Mutating a minibinder against an HTH LytTR-type domain

The target is an HTH LytTR-type domain-containing protein from Butyrivibrio.

Target sequence: MDSRIFSKQHGGGVALLRQSEIVYLQVDDKYINIYTDTNKYYVRSSLNECMRKLEKNFVRISRNVVVNFDNAVCVQDGEVIVNNGDKLSVSRRRWKEVKMAYMVYLNEK

Starting binder sequence: HPPPERVRLDTRFEGDSLVVTATVENPDRARSRTYSFPLRPEDAGVDLLLASNEDGSAAAVQRVRVV

Backbone model:
């Protein structure tokens, strides 16, 4: 996969990422960590702001995590398992809607 | 308590590159940086996420679809 330029300057930089390569996003204090299968990126933003710029296959599964269903392996037992083997907990109150959303996603793709 | 600085991202395609100008919108500290990302033919139609952190205090996130 084509790696994108990330300007690693002390105090800042710009990353350009293919959305298909993003596995999940996670809140870390005032930053959002953006995980691909090989790298970790970050941006000083909010999960809501990031979601407004992501395609519909990105789904919020808890207060702190958004997952790319394109990179989910399975959704079961209150968790999403992703391509890199990470297990992402789904909040109890979102579990029913996340499970339903994944079934819809699988039916449409 | 001052509000967080905002970053405006301006994108344009020049030749085979996506050119990004990140501008910090602060009257006292206005500054811009320009970045160029080479694109390949297989990038056409791909959805990208552009994430910018300028000097740790200003950030922006933008969706870009390659034409």

Every structure and change in binding described here is a prediction, not a measurement.

1. The variant V46T/R63L is predicted to stabilize the complex relative to the starting binder. Val46, on the binder's fourth strand, rests against target Arg18, whereas the more polar Thr46 has no lasting partner. On the fifth strand, Leu63 keeps the contact that Arg63 makes with target Lys53 but gives up the salt bridge to Glu55. Elsewhere, binder Arg40 now meets target Arg18, and binder Asp47 moves away from the like charge of target Glu55 while losing its backbone pairing with target Gln19. This variant alone cannot show which mutation helps. Both are carried forward in the template, the best design so far, against which the next variant is compared.

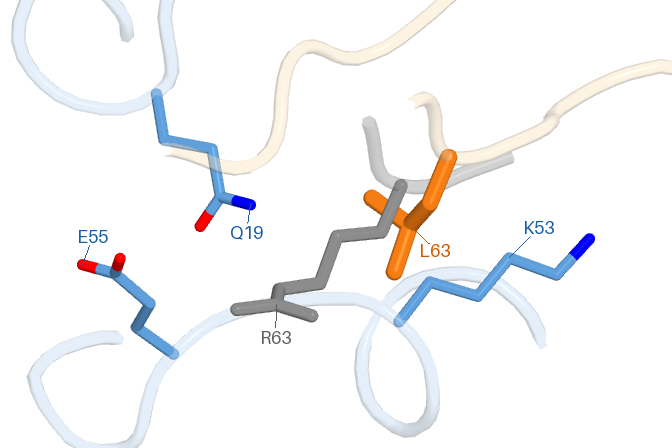
R63L, with the old side chain in gray, the new one in orange, and target Gln19, Lys53 and Glu55 in blue. Each close-up shows one of several predicted models, with close polar atoms joined by dashes; some don't hold up in repeat predictions, and the text doesn't count them.

2. L48F/A51G is predicted to destabilize the complex severely. Both positions lie on the fourth strand, where Leu48 lies against target Leu16 and Arg18, and Ala51 forms a backbone hydrogen bond with target Ala15. The variant cannot be placed reliably on the target, so its contacts are unknown. Phenylalanine may be too bulky, or glycine may make the strand too flexible. The template stays as it is.

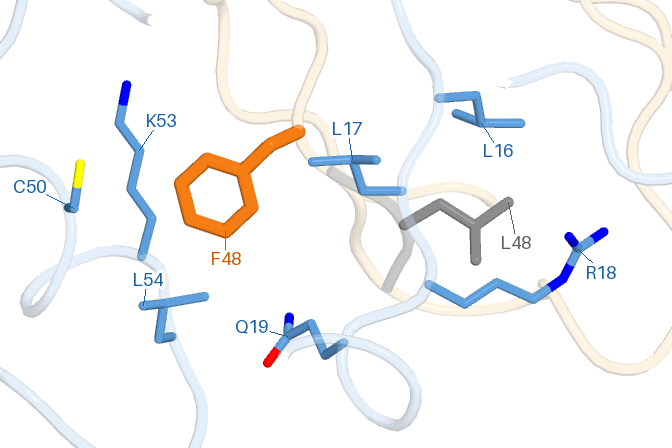
L48F laid onto the template's pose, near target Leu16, Leu17, Arg18 and Gln19.

3. The single mutation L18V is predicted to destabilize the complex greatly. Leu18, on the binder's second strand, makes a hydrophobic contact with target Leu16, and with valine no dependable bound arrangement emerges. Valine is also hydrophobic, but it is shorter and branches closer to the backbone. It may fail to reach the target, or it may alter the packing of the binder itself. Leu18 is kept.

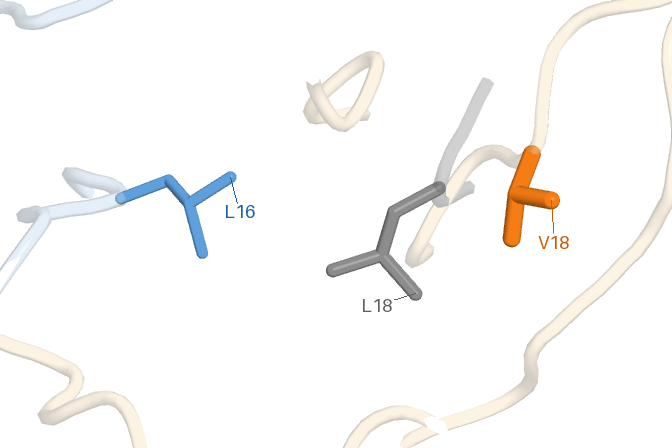
L18V laid onto the template's pose, beside target Leu16.

4. A large destabilization is predicted for F37N/D47T. Phe37, on the third strand, covers target Val14, Ala15 and Leu16, while the smaller, polar Asn37 reaches only Leu16. On the fourth strand, Asp47 has a backbone hydrogen bond to target Gln19, which Thr47 merely grazes. New contacts from binder Val20 to target Val14 and from binder Tyr35 to target Gly13 do not make up the difference. Taking an aromatic ring off a nonpolar patch is a plausible cause, though the two mutations cannot be separated. Neither is kept.

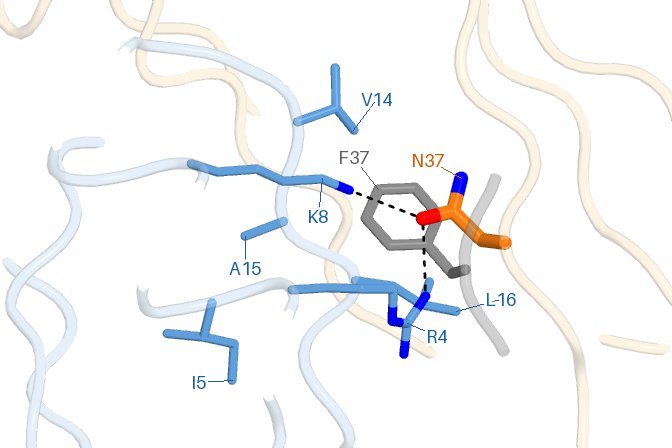
F37N, with target residues including Val14, Ala15 and Leu16.

5. Together, D43E/L49K are predicted to destabilize the complex sharply. In the template, loop residue Asp43 forms a salt bridge with target Arg18, and Leu49 on the fourth strand both pairs its backbone with target Leu17 and leans against it. The variant yields no trustworthy structure of the complex. Glutamate preserves the negative charge, whereas lysine brings a charge into a hydrophobic contact, so L49K is the likelier culprit on chemical grounds alone. Both are dropped.

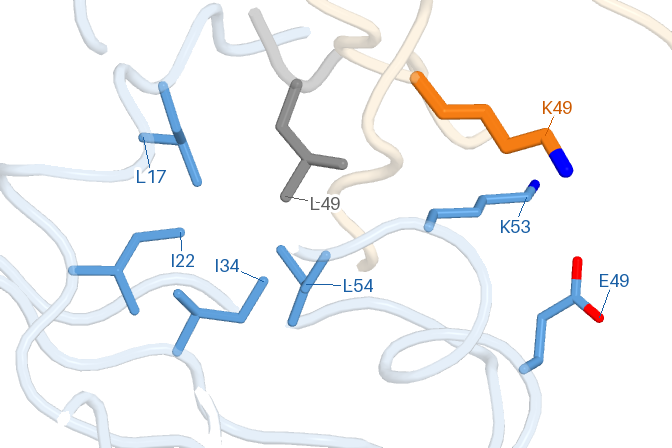
L49K laid onto the template's pose, near target Leu17, Ile22, Ile34 and Leu54.

6. For D47P/S52P, the prediction is a strongly destabilized complex. The original residues lie toward opposite ends of the fourth strand, with Asp47 hydrogen bonded to target Gln19 and Ser52 to the backbone of target Gly13. How the variant would sit on the target is unresolved. Proline lacks an amide hydrogen and restricts the backbone, so either mutation could disrupt a strand that binds by pairing with the target's own. The template is unchanged.

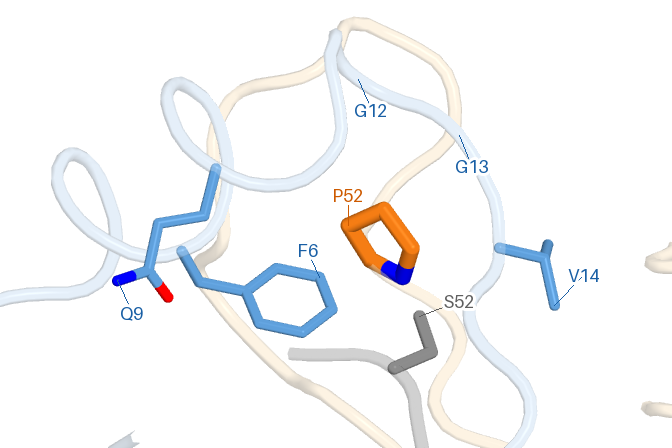
S52P, with target Phe6, Gln9, Gly12, Gly13 and Val14.

7. L49S/S57Q is predicted to destabilize the complex by a wide margin. In the template, Leu49 is closely engaged with target Leu17, while loop residue Ser57 only brushes target Arg44. The variant has no credible placement to compare with this. Serine is small and polar, and the loss of leucine's hydrophobic surface would explain both this result and that of D43E/L49K, although a second mutation clouds each case. The variant is set aside.

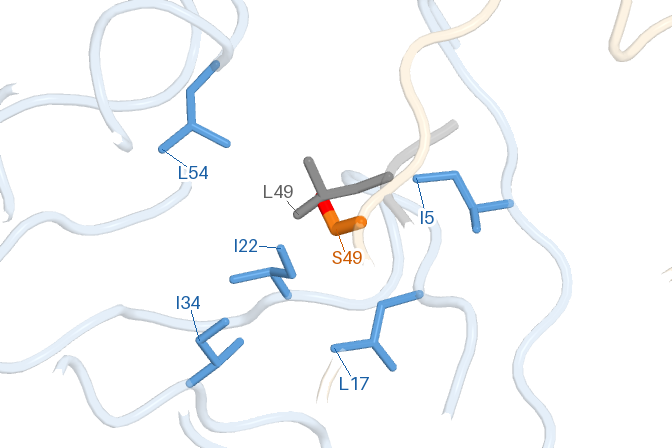
L49S, with target Ile5, Leu17, Ile22, Ile34 and Leu54.

8. The reversion L63R is predicted to stabilize the complex greatly. Both side chains lie against target Lys53, and no steady salt bridge to target Glu55 appears in this structure, so the local contacts do not explain the size of the gain. Binder Asp47 recovers its backbone pairing with target Gln19 and again approaches Glu55, and a positive charge may suit this acidic neighborhood better than leucine does. The variant becomes the template. It differs from the start only by V46T, which implies that threonine provides the benefit in the first variant, despite the leucine.

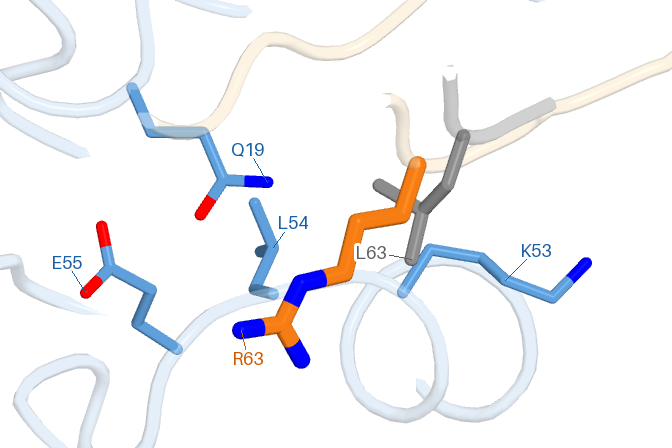
L63R, with target Gln19, Lys53, Leu54 and Glu55.

9. S57T is predicted to leave the stability of the complex about the same. Serine and threonine alike make only glancing contact with target Arg44 from this binder loop. The added methyl group apparently finds nothing to fill and nothing to collide with, and the template keeps Ser57.

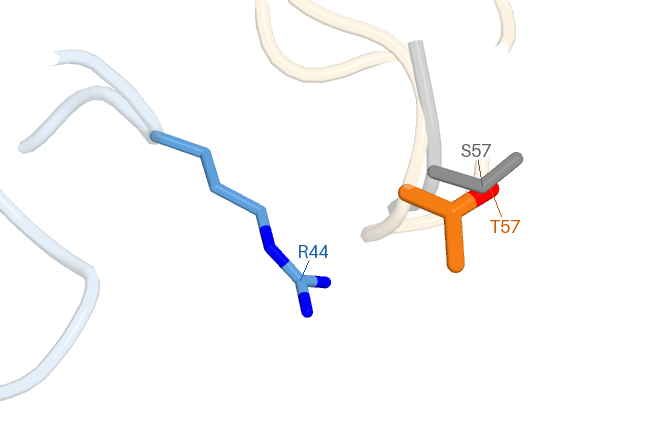
S57T beside target Arg44.

10. On its own, A51G is predicted to destabilize the complex markedly. Gly51 retains the backbone hydrogen bond with target Ala15 but loses alanine's contact with target Val43. Farther along the strand, binder Asp47 loses its pairing with target Gln19, and gains elsewhere, such as binder Leu18 meeting target Leu16, do not compensate. Alanine's methyl group probably both fills space and limits the strand's flexibility. This mutation could be enough to explain the result for L48F/A51G, which leaves the effect of Phe48 unknown. Ala51 stays.

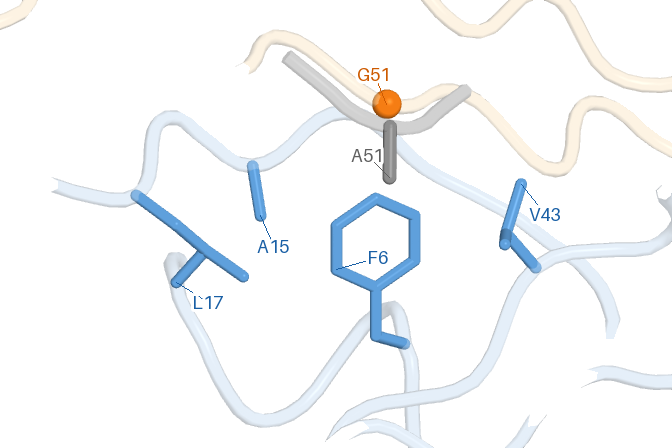
A51G, with target Phe6, Ala15, Leu17 and Val43.

11. With V61A, the complex is predicted to be far less stable. Val61, on the fifth strand, touches both Val43 and Lys53 of the target. Alanine keeps the Val43 contact and the backbone hydrogen bond to Lys53 but no longer presses against that lysine, and binder Asp47 again loses its pairing with target Gln19. A lysine has a long nonpolar stem, and position 61 may need enough bulk to reach it. The template retains valine.

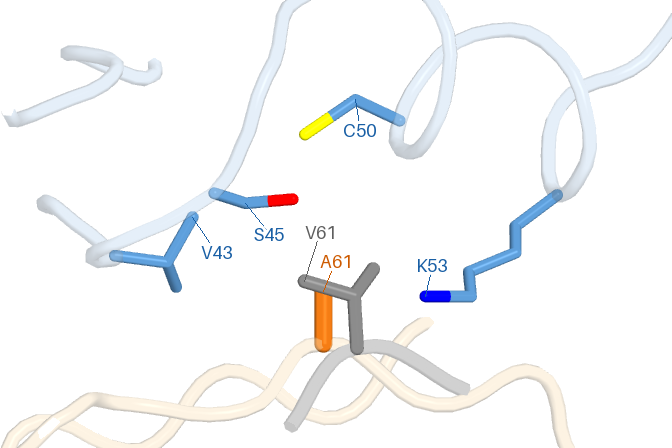
V61A, with target Val43, Ser45, Cys50 and Lys53.

12. A60V is predicted to destabilize the complex. Ala60, also on the fifth strand, has marginal contact with target Val43, and the larger valine has no persistent target contact at all. The effect therefore seems indirect, perhaps through a change in how the binder's strands fit together. Binder Ala51 and Asn53 pick up contacts with target Phe6, while binder Asp47 loses its backbone pairing with target Gln19 and its contact with Glu55. The mutation is not kept.

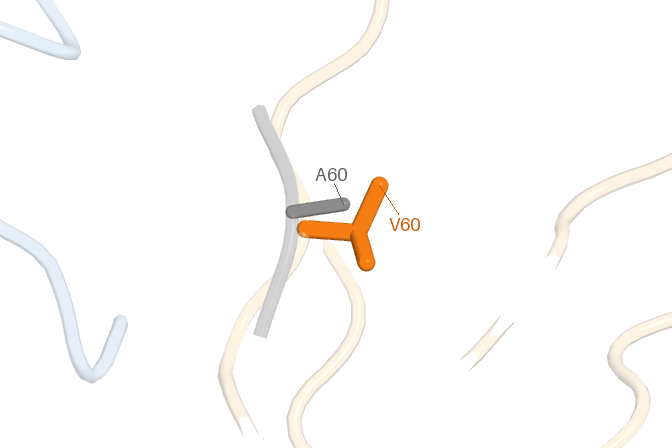
A60V, with no target residue close enough to be drawn.

13. D47W is predicted to stabilize the complex. Asp47 pairs with target Gln19 but holds a negative charge near target Glu55. Trp47 instead spreads across target Leu16, Leu17 and Arg18, with a backbone hydrogen bond to Gln19. The binder also shifts, so that its fourth strand pairs with the target one residue out of step with the starting arrangement. Binder Thr46 now pairs with target Gln19, and binder Leu48, Leu50 and Ser52 with target Leu17, Ala15 and Gly13, respectively. The side chain of binder Leu48 leaves target Leu16 and Arg18 for Ile22, Lys53 and Leu54. The gain may come from the broad aromatic surface, from relief of charge repulsion or from the new alignment. This variant, carrying V46T/D47W, becomes the template.

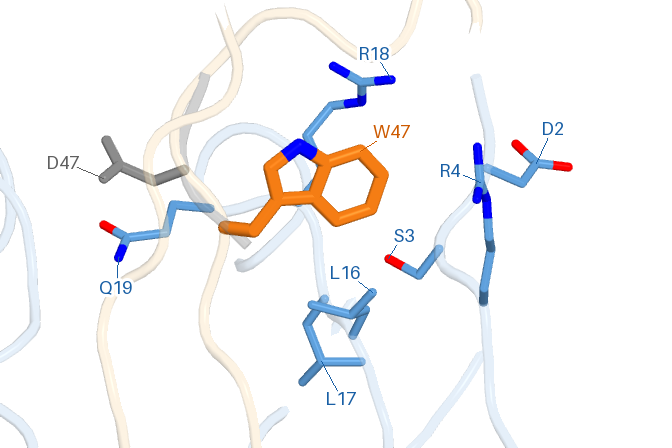
D47W, with the old binder laid onto the new pose, near target Arg4, Leu16, Leu17, Arg18 and Gln19.

14. No appreciable change in stability is predicted for S52A. In the shifted pose, Ser52 bonds to target Gly13 backbone to backbone, and alanine does the same. That bond needs no side-chain hydroxyl, which probably explains why removing one costs so little. With no advantage to alanine, serine remains.

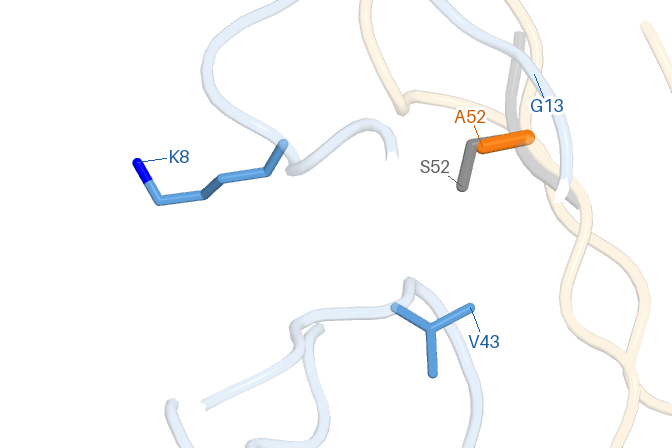
S52A, with target Lys8, Gly13 and Val43.

15. V61M is predicted neither to stabilize nor to destabilize the complex noticeably. Methionine exchanges valine's contact with target Val43 for one with Cys50 and still lies against target Lys53, though without the backbone hydrogen bond. Binder Leu48 also loses touch with that lysine. Taken with V61A, which belongs to the earlier pose, this suggests that sufficient hydrophobic reach matters more here than exact shape. Val61 is retained.

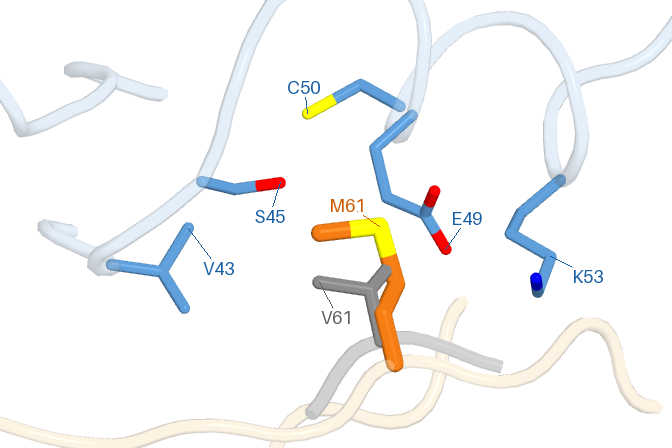
V61M, with target residues including Val43, Cys50 and Lys53.

16. S57T, now made on the Trp47 template, is predicted to be essentially neutral. Here the loop residue has a backbone hydrogen bond to target Arg44, and threonine preserves it. The two small hydroxyl side chains thus appear interchangeable in either pose, and the template is left alone.

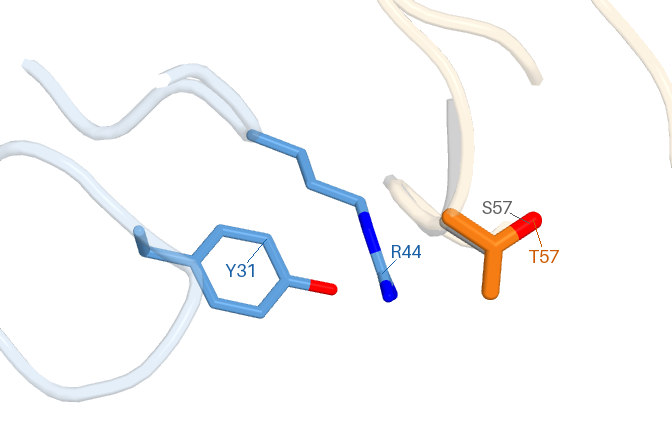
S57T, with target Tyr31 and Arg44.

17. The pair L49K/E54L is predicted to destabilize the complex severely. Since the shift, Leu49 lies against target Leu16, while loop residue Glu54 touches target Gly11 and pairs with its backbone. No convincing bound structure is obtained for the variant. Lysine again replaces a leucine in a hydrophobic contact, but Leu54 could also disturb the binder's loop, so the cause remains uncertain. Neither mutation is adopted.

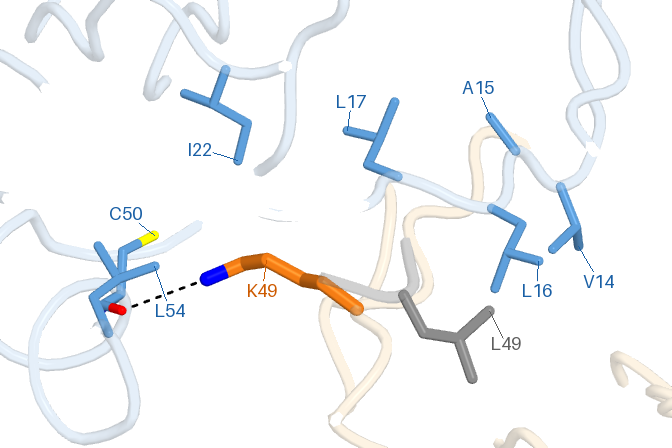
L49K, with target residues including Val14, Ala15, Leu16 and Leu17.

18. A51I is predicted to make the complex less stable. Ala51 now only skims target Gly13 and Val14. Isoleucine makes a fuller contact with Val14, but the salt bridge between binder Asp43 and target Arg18 disappears. The branched side chain may nudge the binder enough to cost it an interaction elsewhere, so an added hydrophobic contact need not be a net gain. Alanine is kept.

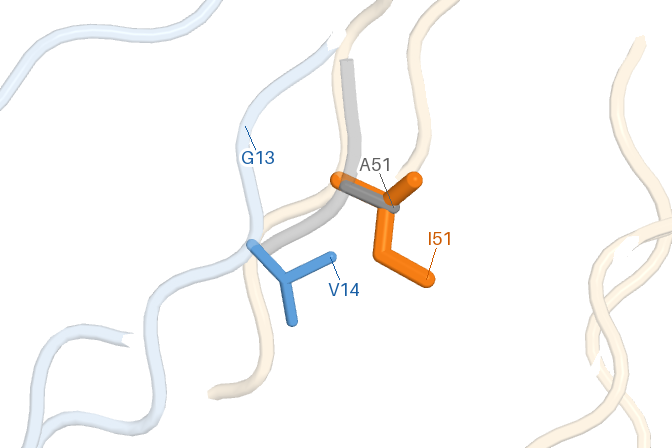
A51I, with target Gly13 and Val14.

19. R65H leaves the predicted stability much as it is. Arg65, on the fifth strand, forms a salt bridge with target Glu55, whereas histidine has no regular contact with the target. Contacts between binder Glu54 and target Gly11 and between binder Val61 and target Val43 also lapse. The bridge may be dispensable because binder Arg63 also pairs with Glu55 in this template. The mutation is not carried forward.

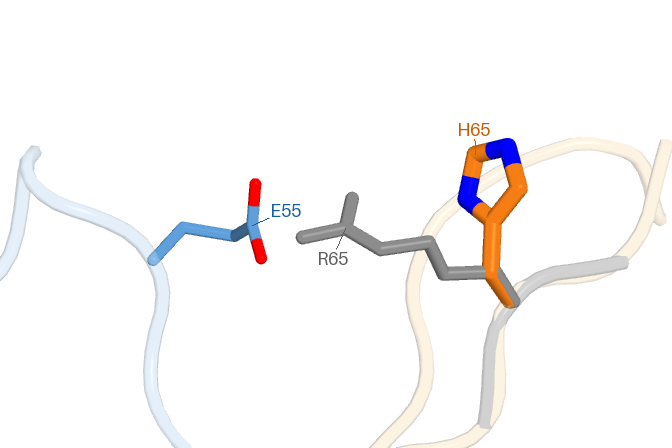
R65H beside target Glu55.

The best design overall is variant 13, whose mutations V46T/D47W are predicted to stabilize the complex greatly relative to the start. Its interface is modelled with confidence.

Final binder sequence: HPPPERVRLDTRFEGDSLVVTATVENPDRARSRTYSFPLRPEDAGTWLLLASNEDGSAAAVQRVRVV

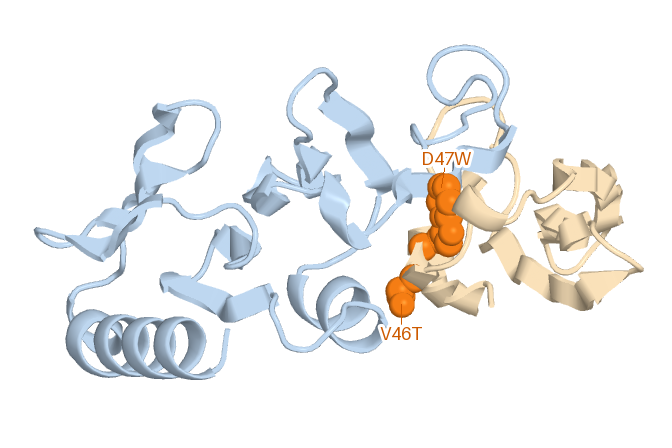
The whole final complex, with the target in pale blue, the binder in pale orange, and the side chains of binder Thr46 and Trp47 as orange spheres.

The predictions favor a binder that lays a strand and its adjoining loop along target Gly11 to Gln19, pairing through the backbone at binder positions 46, 48, 50, 52 and 54. They prefer threonine to valine at 46, for reasons the contacts leave unclear, and tryptophan to aspartate at 47. Hydrophobic side chains flank this pairing. Binder Leu18, Tyr35, Phe37, Trp47 and Leu49 cover the patch around target Val14 and Leu16, while binder Leu48 and Leu50 reach toward target Ile22 and Ile34. Position 61 does best with a nonpolar side chain large enough to meet target Lys53, and alanine is preferred to the alternatives tried at 51 and 60. Around the edge, binder Asp43 complements target Arg4 and Arg18, and arginine is favored over leucine at 63, near target Glu55.

Conservative mutations at binder positions 52 and 57 are tolerated, as is histidine at 65. The predictions argue against shortening binder Leu18 or Val61, placing glycine or isoleucine at 51, or placing valine at 60. With less certainty, because the evidence comes from paired mutations, they also disfavor polar residues at 37 and 49 and proline in the pairing strand.